# Single mutations in a minibinder against a DUF6285 domain-containing protein

The target was a DUF6285 domain-containing protein from unclassified Rhodospirillales.

Target sequence: MRPKPSAGELLEIARKTLRGDLLAALPEGRRYEALMAANAIAIAGRVLERGEAPEREELASLARLMGEKDSAIPPDLFSPAEAGFAKAGPATVRERLGILYNRLCDELRAGKIVPGGSRHRAVFAHLRRTALDRLRESNPKALPDG

Starting binder sequence: MSLLEKLYELFEKEDGEYFFLHVLDLKNNPNYDYKEAREILKEFYRRAKKSIEEAKKEGKEVDPKEEKAFEELKIAVFANFAIED

The predicted pose of the binder on its target:
Amino acid sequence: MRPKPSAGELLEIARKTLRGDLLAALPEGRRYEALMAANAIAIAGRVLERGEAPEREELASLARLMGEKDSAIPPDLFSPAEAGFAKAGPATVRERLGILYNRLCDELRAGKIVPGGSRHRAVFAHLRRTALDRLRESNPKALPDG
Amino acid sequence: MSLLEKLYELFEKEDGEYFFLHVLDLKNNPNYDYKEAREILKEFYRRAKKSIEEAKKEGKEVDPKEEKAFEELKIAVFANFAIED
């Protein structure tokens, strides 16, 4: 079991240190850099808090949208021996997302996503929903009020 | 037609749904690397924002459909690229 403070708690300590007395003690010309660092820490903390579920859900949704079967998804890129007993990690999920998004973009470039069609609307709904999920981590202030 | 000109055409038609598709295509386009795509989208966002703000400063009405299209553009861009202040 990992000790306390947790990774998220450590990030919050670092963020508060930067935004507290340290920020106030910095010259005016250096404060922007500290605010950027504090913001990066806040983003990392929100990503850590949400864990792997949002990207796994994104992959499941995109795979259904693309008509993927289990056999069409590449095998695990690490052998079970190299990974030990761990399941496929976030790097494998992101790699699979990249492959499927490249295929989606190929369809777009080939004119296969007809304006006003059901596929266009399904793709838009997926892209918008996942964009909102990304904003909850990276820039919650950019979220629409509705 | 350049990519930037294409994005302006989509914005003028107030077709926010297509922004998501074109932003995704730009992100994954083999003719642009990530930094190029990000800078193109940052520039487009800045120009669109400036256009709306200038119209409001001059007391001109901004079409609600254009404001909605701008909001969809912001969502699509900020979610898909790390936009630095």

All structures and binding effects described here were predicted by computation, not measured in the laboratory.

## Step 1: A79K

Once A79K was made, the binder was predicted to bind far more loosely than the starting design, which served as the initial baseline. Binder A79, on helix 4, had rested against target A131 and L135, whereas the variant could not be placed reliably. A long, charged side chain probably did not fit this close nonpolar contact. The mutation was discarded.

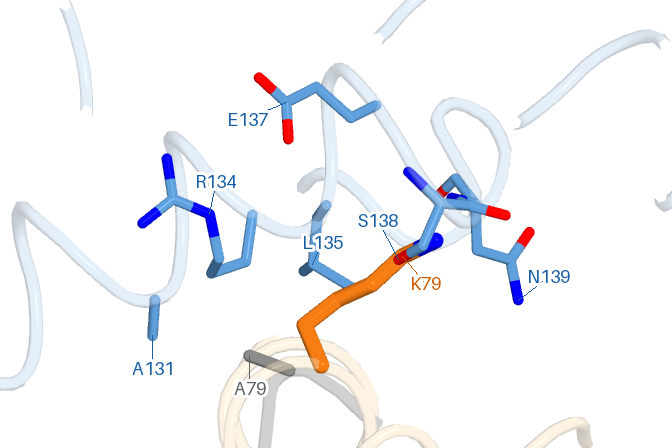
A79K overlaid on the earlier pose, with the old side chain in gray, the new one in orange and target residues, including A131, R134 and L135, in blue. Dashes in these pictures mark polar contacts in a single prediction; the discussion ignores those that don't recur across predictions.

## Step 2: A79L

With A79L in place, predicted binding fell sharply, and alanine was retained. No dependable arrangement of the complex emerged. Leucine is nonpolar like target A131 and L135, so its failure alongside lysine suggested that size was the main limit here.

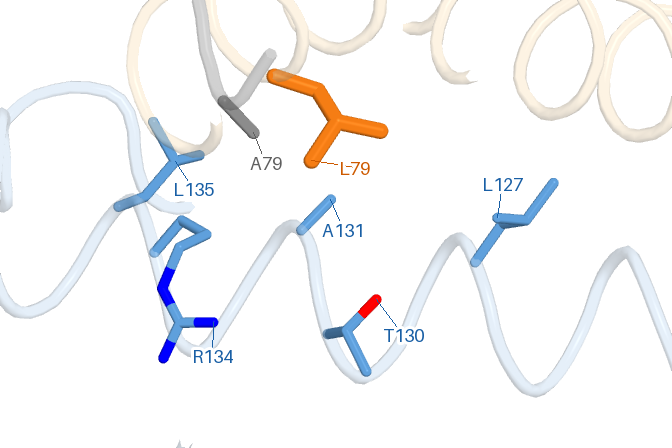
A79L overlaid on the earlier pose, near target L127, A131, R134 and L135.

## Step 3: Y18L

When Y18L was introduced, the modelled complex was about as tight as the baseline. Binder Y18, on helix 2, had lain against target P115 and H120, while leucine only grazed P115. The ring's contacts therefore seemed dispensable in this background, but with nothing gained, tyrosine stayed.

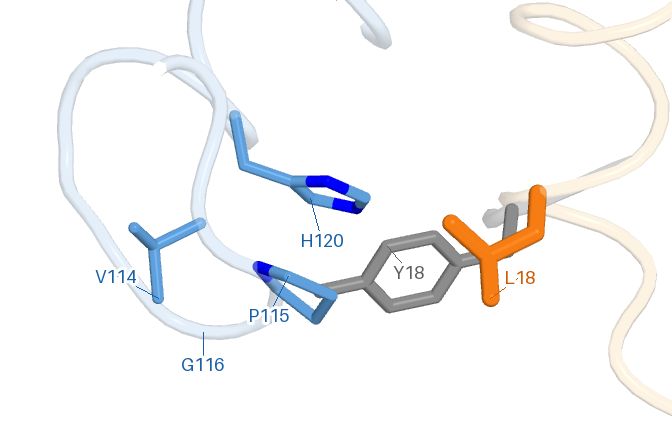
Y18L beside target V114, P115, G116 and H120.

## Step 4: I75R

Introducing I75R was predicted to weaken binding greatly, and the mutation was dropped. Binder I75, on helix 4, had nestled among target L132, L135 and P144. With arginine the binding mode became uncertain, plausibly because this nonpolar patch could not compensate for burying a charge.

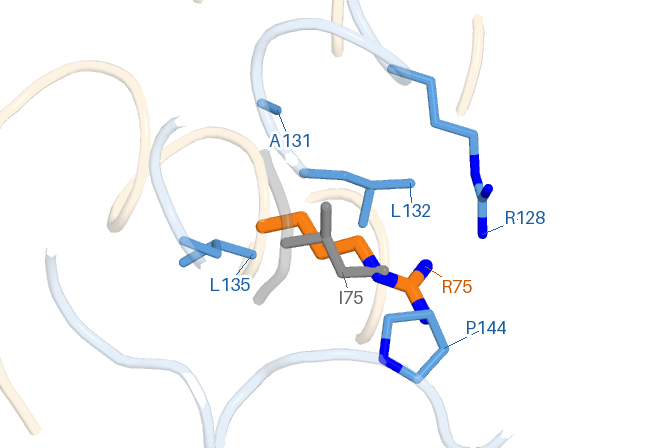
I75R with target R128, L132, L135 and P144.

## Step 5: K74L

The K74L variant was computed to bind far less tightly than the baseline and was set aside. Binder K74, on helix 4, had touched only target A142, yet the leucine variant had no well-defined position on the target. That modest contact did not explain so large a loss.

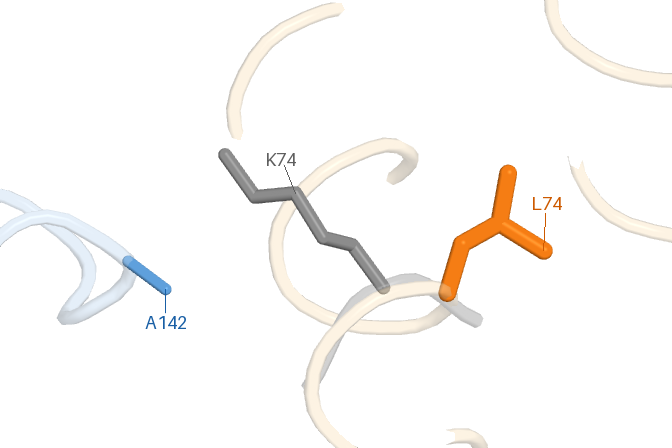
K74L overlaid on the earlier pose, next to target A142.

## Step 6: E17A

In the E17A variant, the predicted interaction was weakened, so glutamate was kept. Alanine at this helix 2 position still touched target H120 and F124, but packing shifted nearby. Binder L24 lost target L104 and L127, and binder N28 lost target C105, although binder L21 gained target L104. The longer glutamate may have helped to seat the helix as a whole.

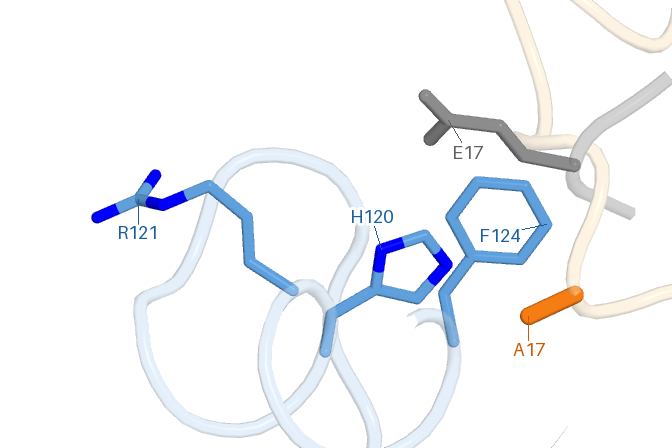
E17A facing target H120, R121 and F124.

## Step 7: K74I

Once K74I was made, the binder was expected to hold the target much more loosely, and the baseline was unchanged. Where lysine had met target A142, no trustworthy interface remained to inspect. Isoleucine's poorer fit to helices could not be the whole explanation, because leucine, a good helix former, had also failed.

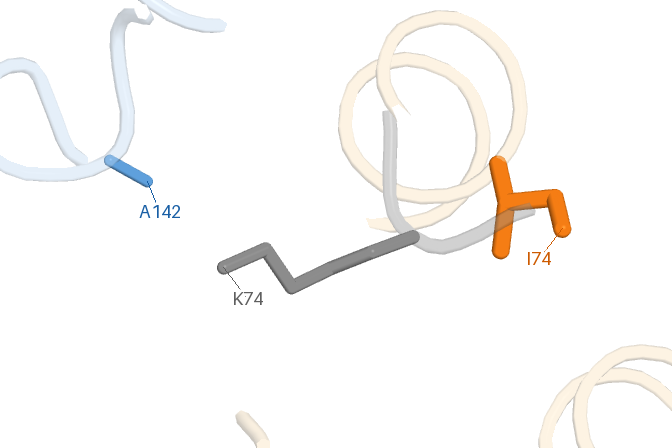
K74I beside target A142.

## Step 8: I75D

With I75D in place, computed binding dropped steeply, and isoleucine was retained. The packing against target L132, L135 and P144 gave way to an unresolved placement. Both a short acidic and a long basic side chain had now failed, suggesting that the patch needed a hydrophobic partner.

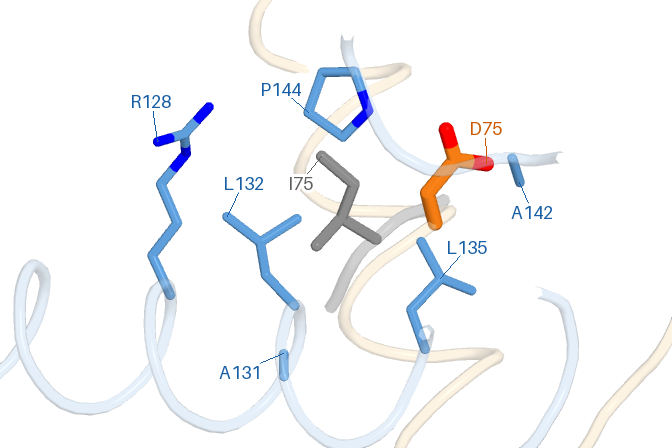
I75D among target R128, L132, L135 and P144.

## Step 9: F20H

When F20H was introduced, the predicted complex was tighter, and the variant became the baseline. Histidine, on helix 2, kept phenylalanine's contacts with target F124, L127 and R128. Binder Y18 gained target L108 and binder E72 gained target F124, while binder E17 lost target H120. A smaller, more polar ring may have suited a site bordered by arginine and let its neighbours settle closer.

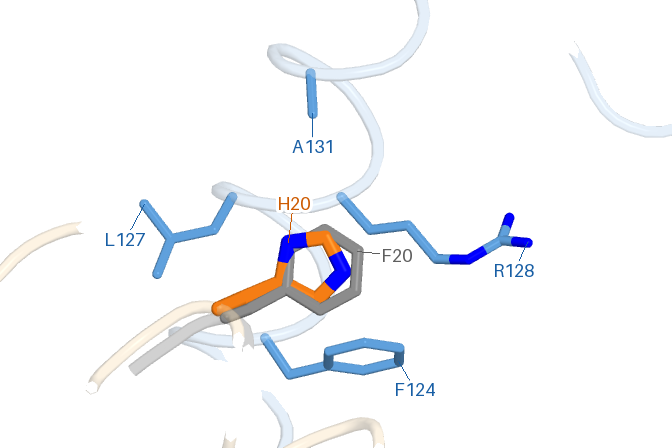
F20H against target F124, L127, R128 and A131.

## Step 10: L21F

Adding L21F to the F20H baseline was predicted to leave binding about the same, and it was not carried forward. Binder L21, on helix 2, had contacted target L108, I113, V123 and L127. Phenylalanine gave up I113 and reached target H120 and F124, but binder Y18 lost target L108 and H120, and binder D25 lost target L108. The larger ring apparently gained contacts at its neighbours' expense.

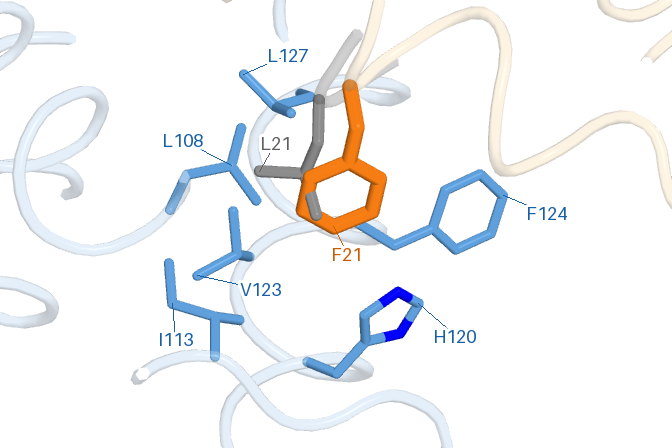
L21F among target L108, I113, H120, V123, F124 and L127.

## Step 11: L21K

The L21K variant was predicted to bind much less tightly than the baseline and was rejected. Leucine had occupied the hydrophobic cluster of target L108, I113, V123 and L127, but lysine yielded no credible complex. Since phenylalanine had been tolerated, buried charge was a likelier cause than bulk.

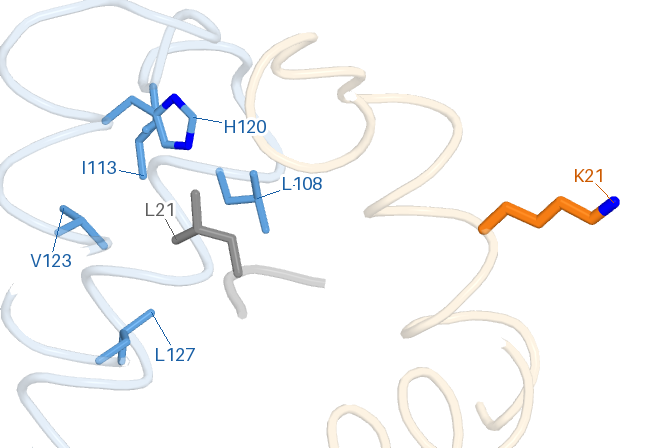
L21K overlaid on the earlier pose, near target L108, I113, V123 and L127.

## Step 12: A79L in the F20H background

In the A79L variant of the F20H baseline, the modelled interaction was greatly weakened, and alanine again stayed. This time the contacts could be examined. Leucine kept target A131 but traded L135 for R134, and binder I75 also lost target L135, while binder L21 gained target L104. The extra bulk probably pushed helix 4 away from target L135.

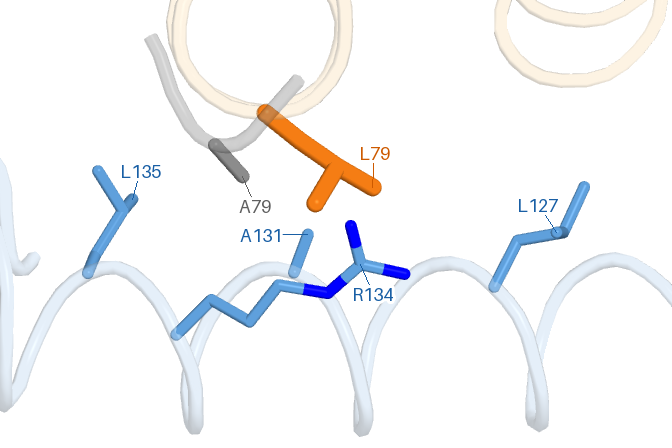
A79L with target L127, A131, R134 and L135.

## Step 13: E84L

Once E84L was made, the binder was predicted to bind about as before. Binder E84, in the C-terminal loop, had only brushed target Y32 and M36, whereas leucine settled against M36. A nonpolar contact from a presumably mobile chain end seemed to add little, and the mutation was not kept.

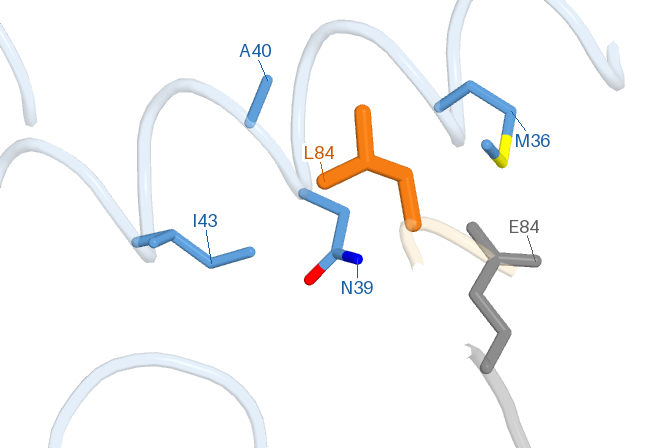
E84L with the old binder overlaid on the new pose, near target M36, N39, A40 and I43.

## Step 14: D25M

With D25M in place, predicted binding stayed roughly level, and aspartate was retained. Binder D25, on helix 2, had touched target L108 and formed a salt bridge with target R109. Methionine lost the bridge but still touched both residues and added target C105.

Elsewhere, binder L21 exchanged target I113 for H120, binder Y18 lost target L108, and binder N80 gained a hydrogen bond to target R134. The new contacts may have offset the lost charge pair.

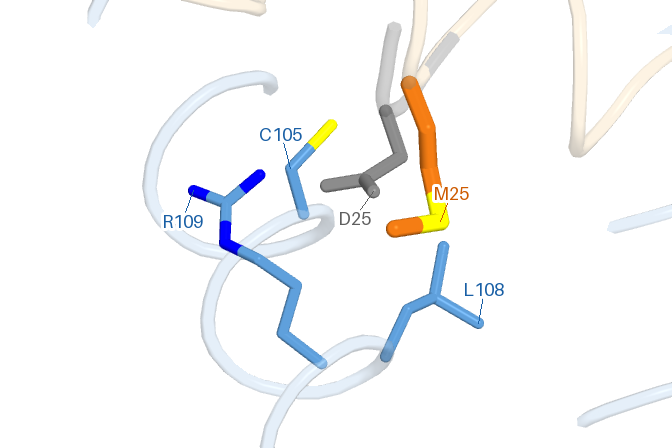
D25M beside target C105, L108 and R109.

## Step 15: I75L

When I75L was introduced, the computed strength of the complex was little different, and the baseline stood. Leucine kept target L132 but not L135 or P144, and binder A79 also lost target L135. Set against the arginine and aspartate results, this suggested that hydrophobic character mattered more here than exact shape.

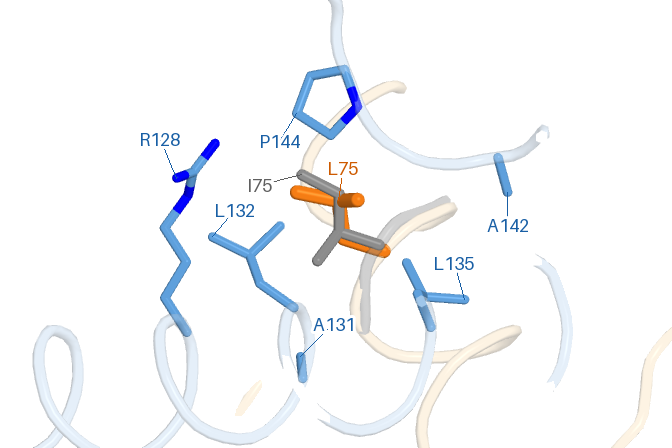
I75L near target L132, L135, A142 and P144.

## Step 16: K74I in the F20H background

Introducing K74I into the F20H baseline was predicted to weaken binding severely, and lysine was kept. The variant again could not be positioned with any certainty, which the original contact with target A142 did not account for. Lysine's charge or flexibility may have supported the binder's own structure or its orientation.

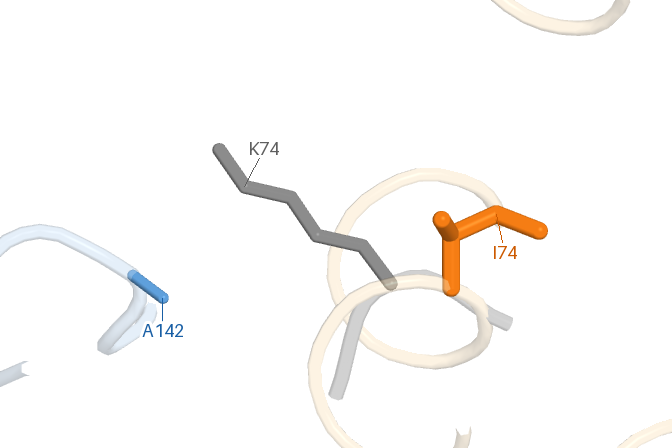
K74I overlaid on the earlier pose, beside target A142.

## Step 17: N28Y

The N28Y variant was predicted to bind more tightly than the baseline, and the mutation was carried forward with F20H. Binder N28, on helix 2, had touched target C105 and made a backbone hydrogen bond to target R109. Tyrosine preserved both and extended over target G98, Y101 and N102, probably covering helix surface that asparagine was too small to reach.

In addition, binder L21 gained target L104, binder N29 gained target R109, and binder E84 formed a hydrogen bond with target N39.

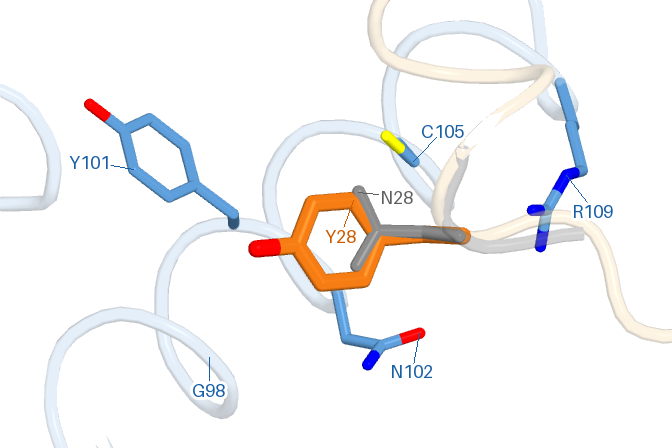
N28Y alongside target G98, Y101, N102, C105 and R109.

## Step 18: N80L

In the N80L variant, the predicted interaction was strengthened, and this design became the baseline. Binder N80, on helix 4, had made only glancing contact with target R134, and leucine made no persistent contact with the target. Hydrogen bonds from the binder A79 backbone to target R134 and from binder E84 to target N39 were lost. The contacts thus did not explain the gain, although leucine favors helices more than asparagine does and may have steadied helix 4.

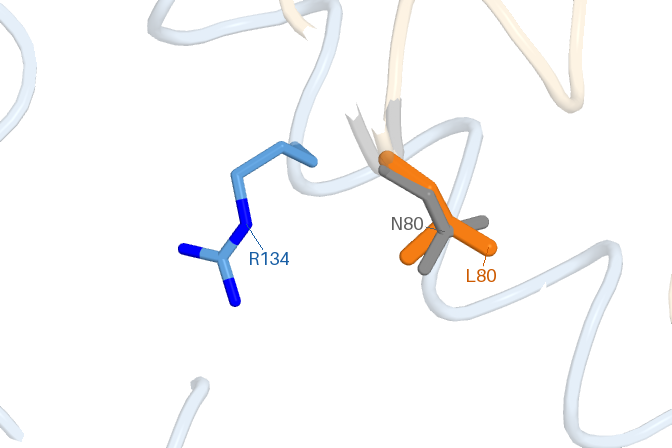
N80L near target R134.

## Final design: F20H, N28Y and N80L

The best design combined F20H, N28Y and N80L. It was predicted to bind far better than the starting design, and its interface was modelled with confidence.

Final binder sequence: MSLLEKLYELFEKEDGEYFHLHVLDLKYNPNYDYKEAREILKEFYRRAKKSIEEAKKEGKEVDPKEEKAFEELKIAVFALFAIED

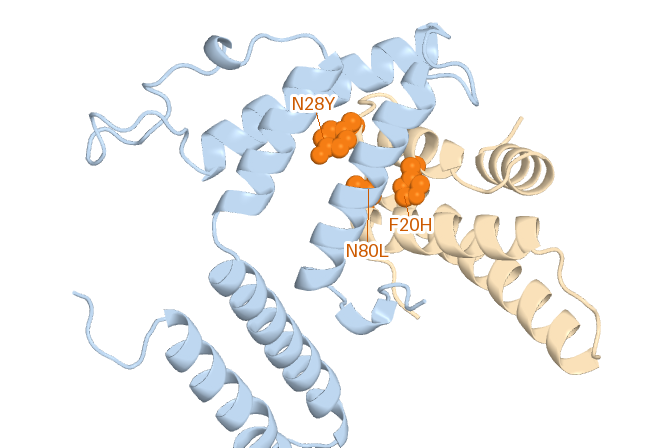
The final complex, with the target in pale blue, the binder in pale orange and the side chains changed by F20H, N28Y and N80L as orange spheres.

## What the predictions favored

The predictions favored a largely hydrophobic interface carried by binder helices 2 and 4. On helix 2, L21 and L24 covered the target surface around L104, L108, V123 and L127, and position 21 called for a nonpolar side chain such as leucine or phenylalanine. Histidine was preferred to phenylalanine at position 20, tyrosine to asparagine at 28, and glutamate to alanine at 17. Binder D25 and E72 paired with target R109 and R128, respectively, although methionine could replace D25 and E72 was never varied. Binder positions 18 and 84 accepted leucine without benefit.

On helix 4, the models favored a small residue at position 79, against target A131 and L135, and isoleucine or leucine at 75, against target L132. They also favored lysine at 74 and leucine at 80, for reasons the contacts did not reveal. The changes to avoid for predicted binding were lysine at 21, a charge of either sign at 75, added bulk at 79, shortening E17 to alanine, and replacing K74 with a branched hydrophobic residue.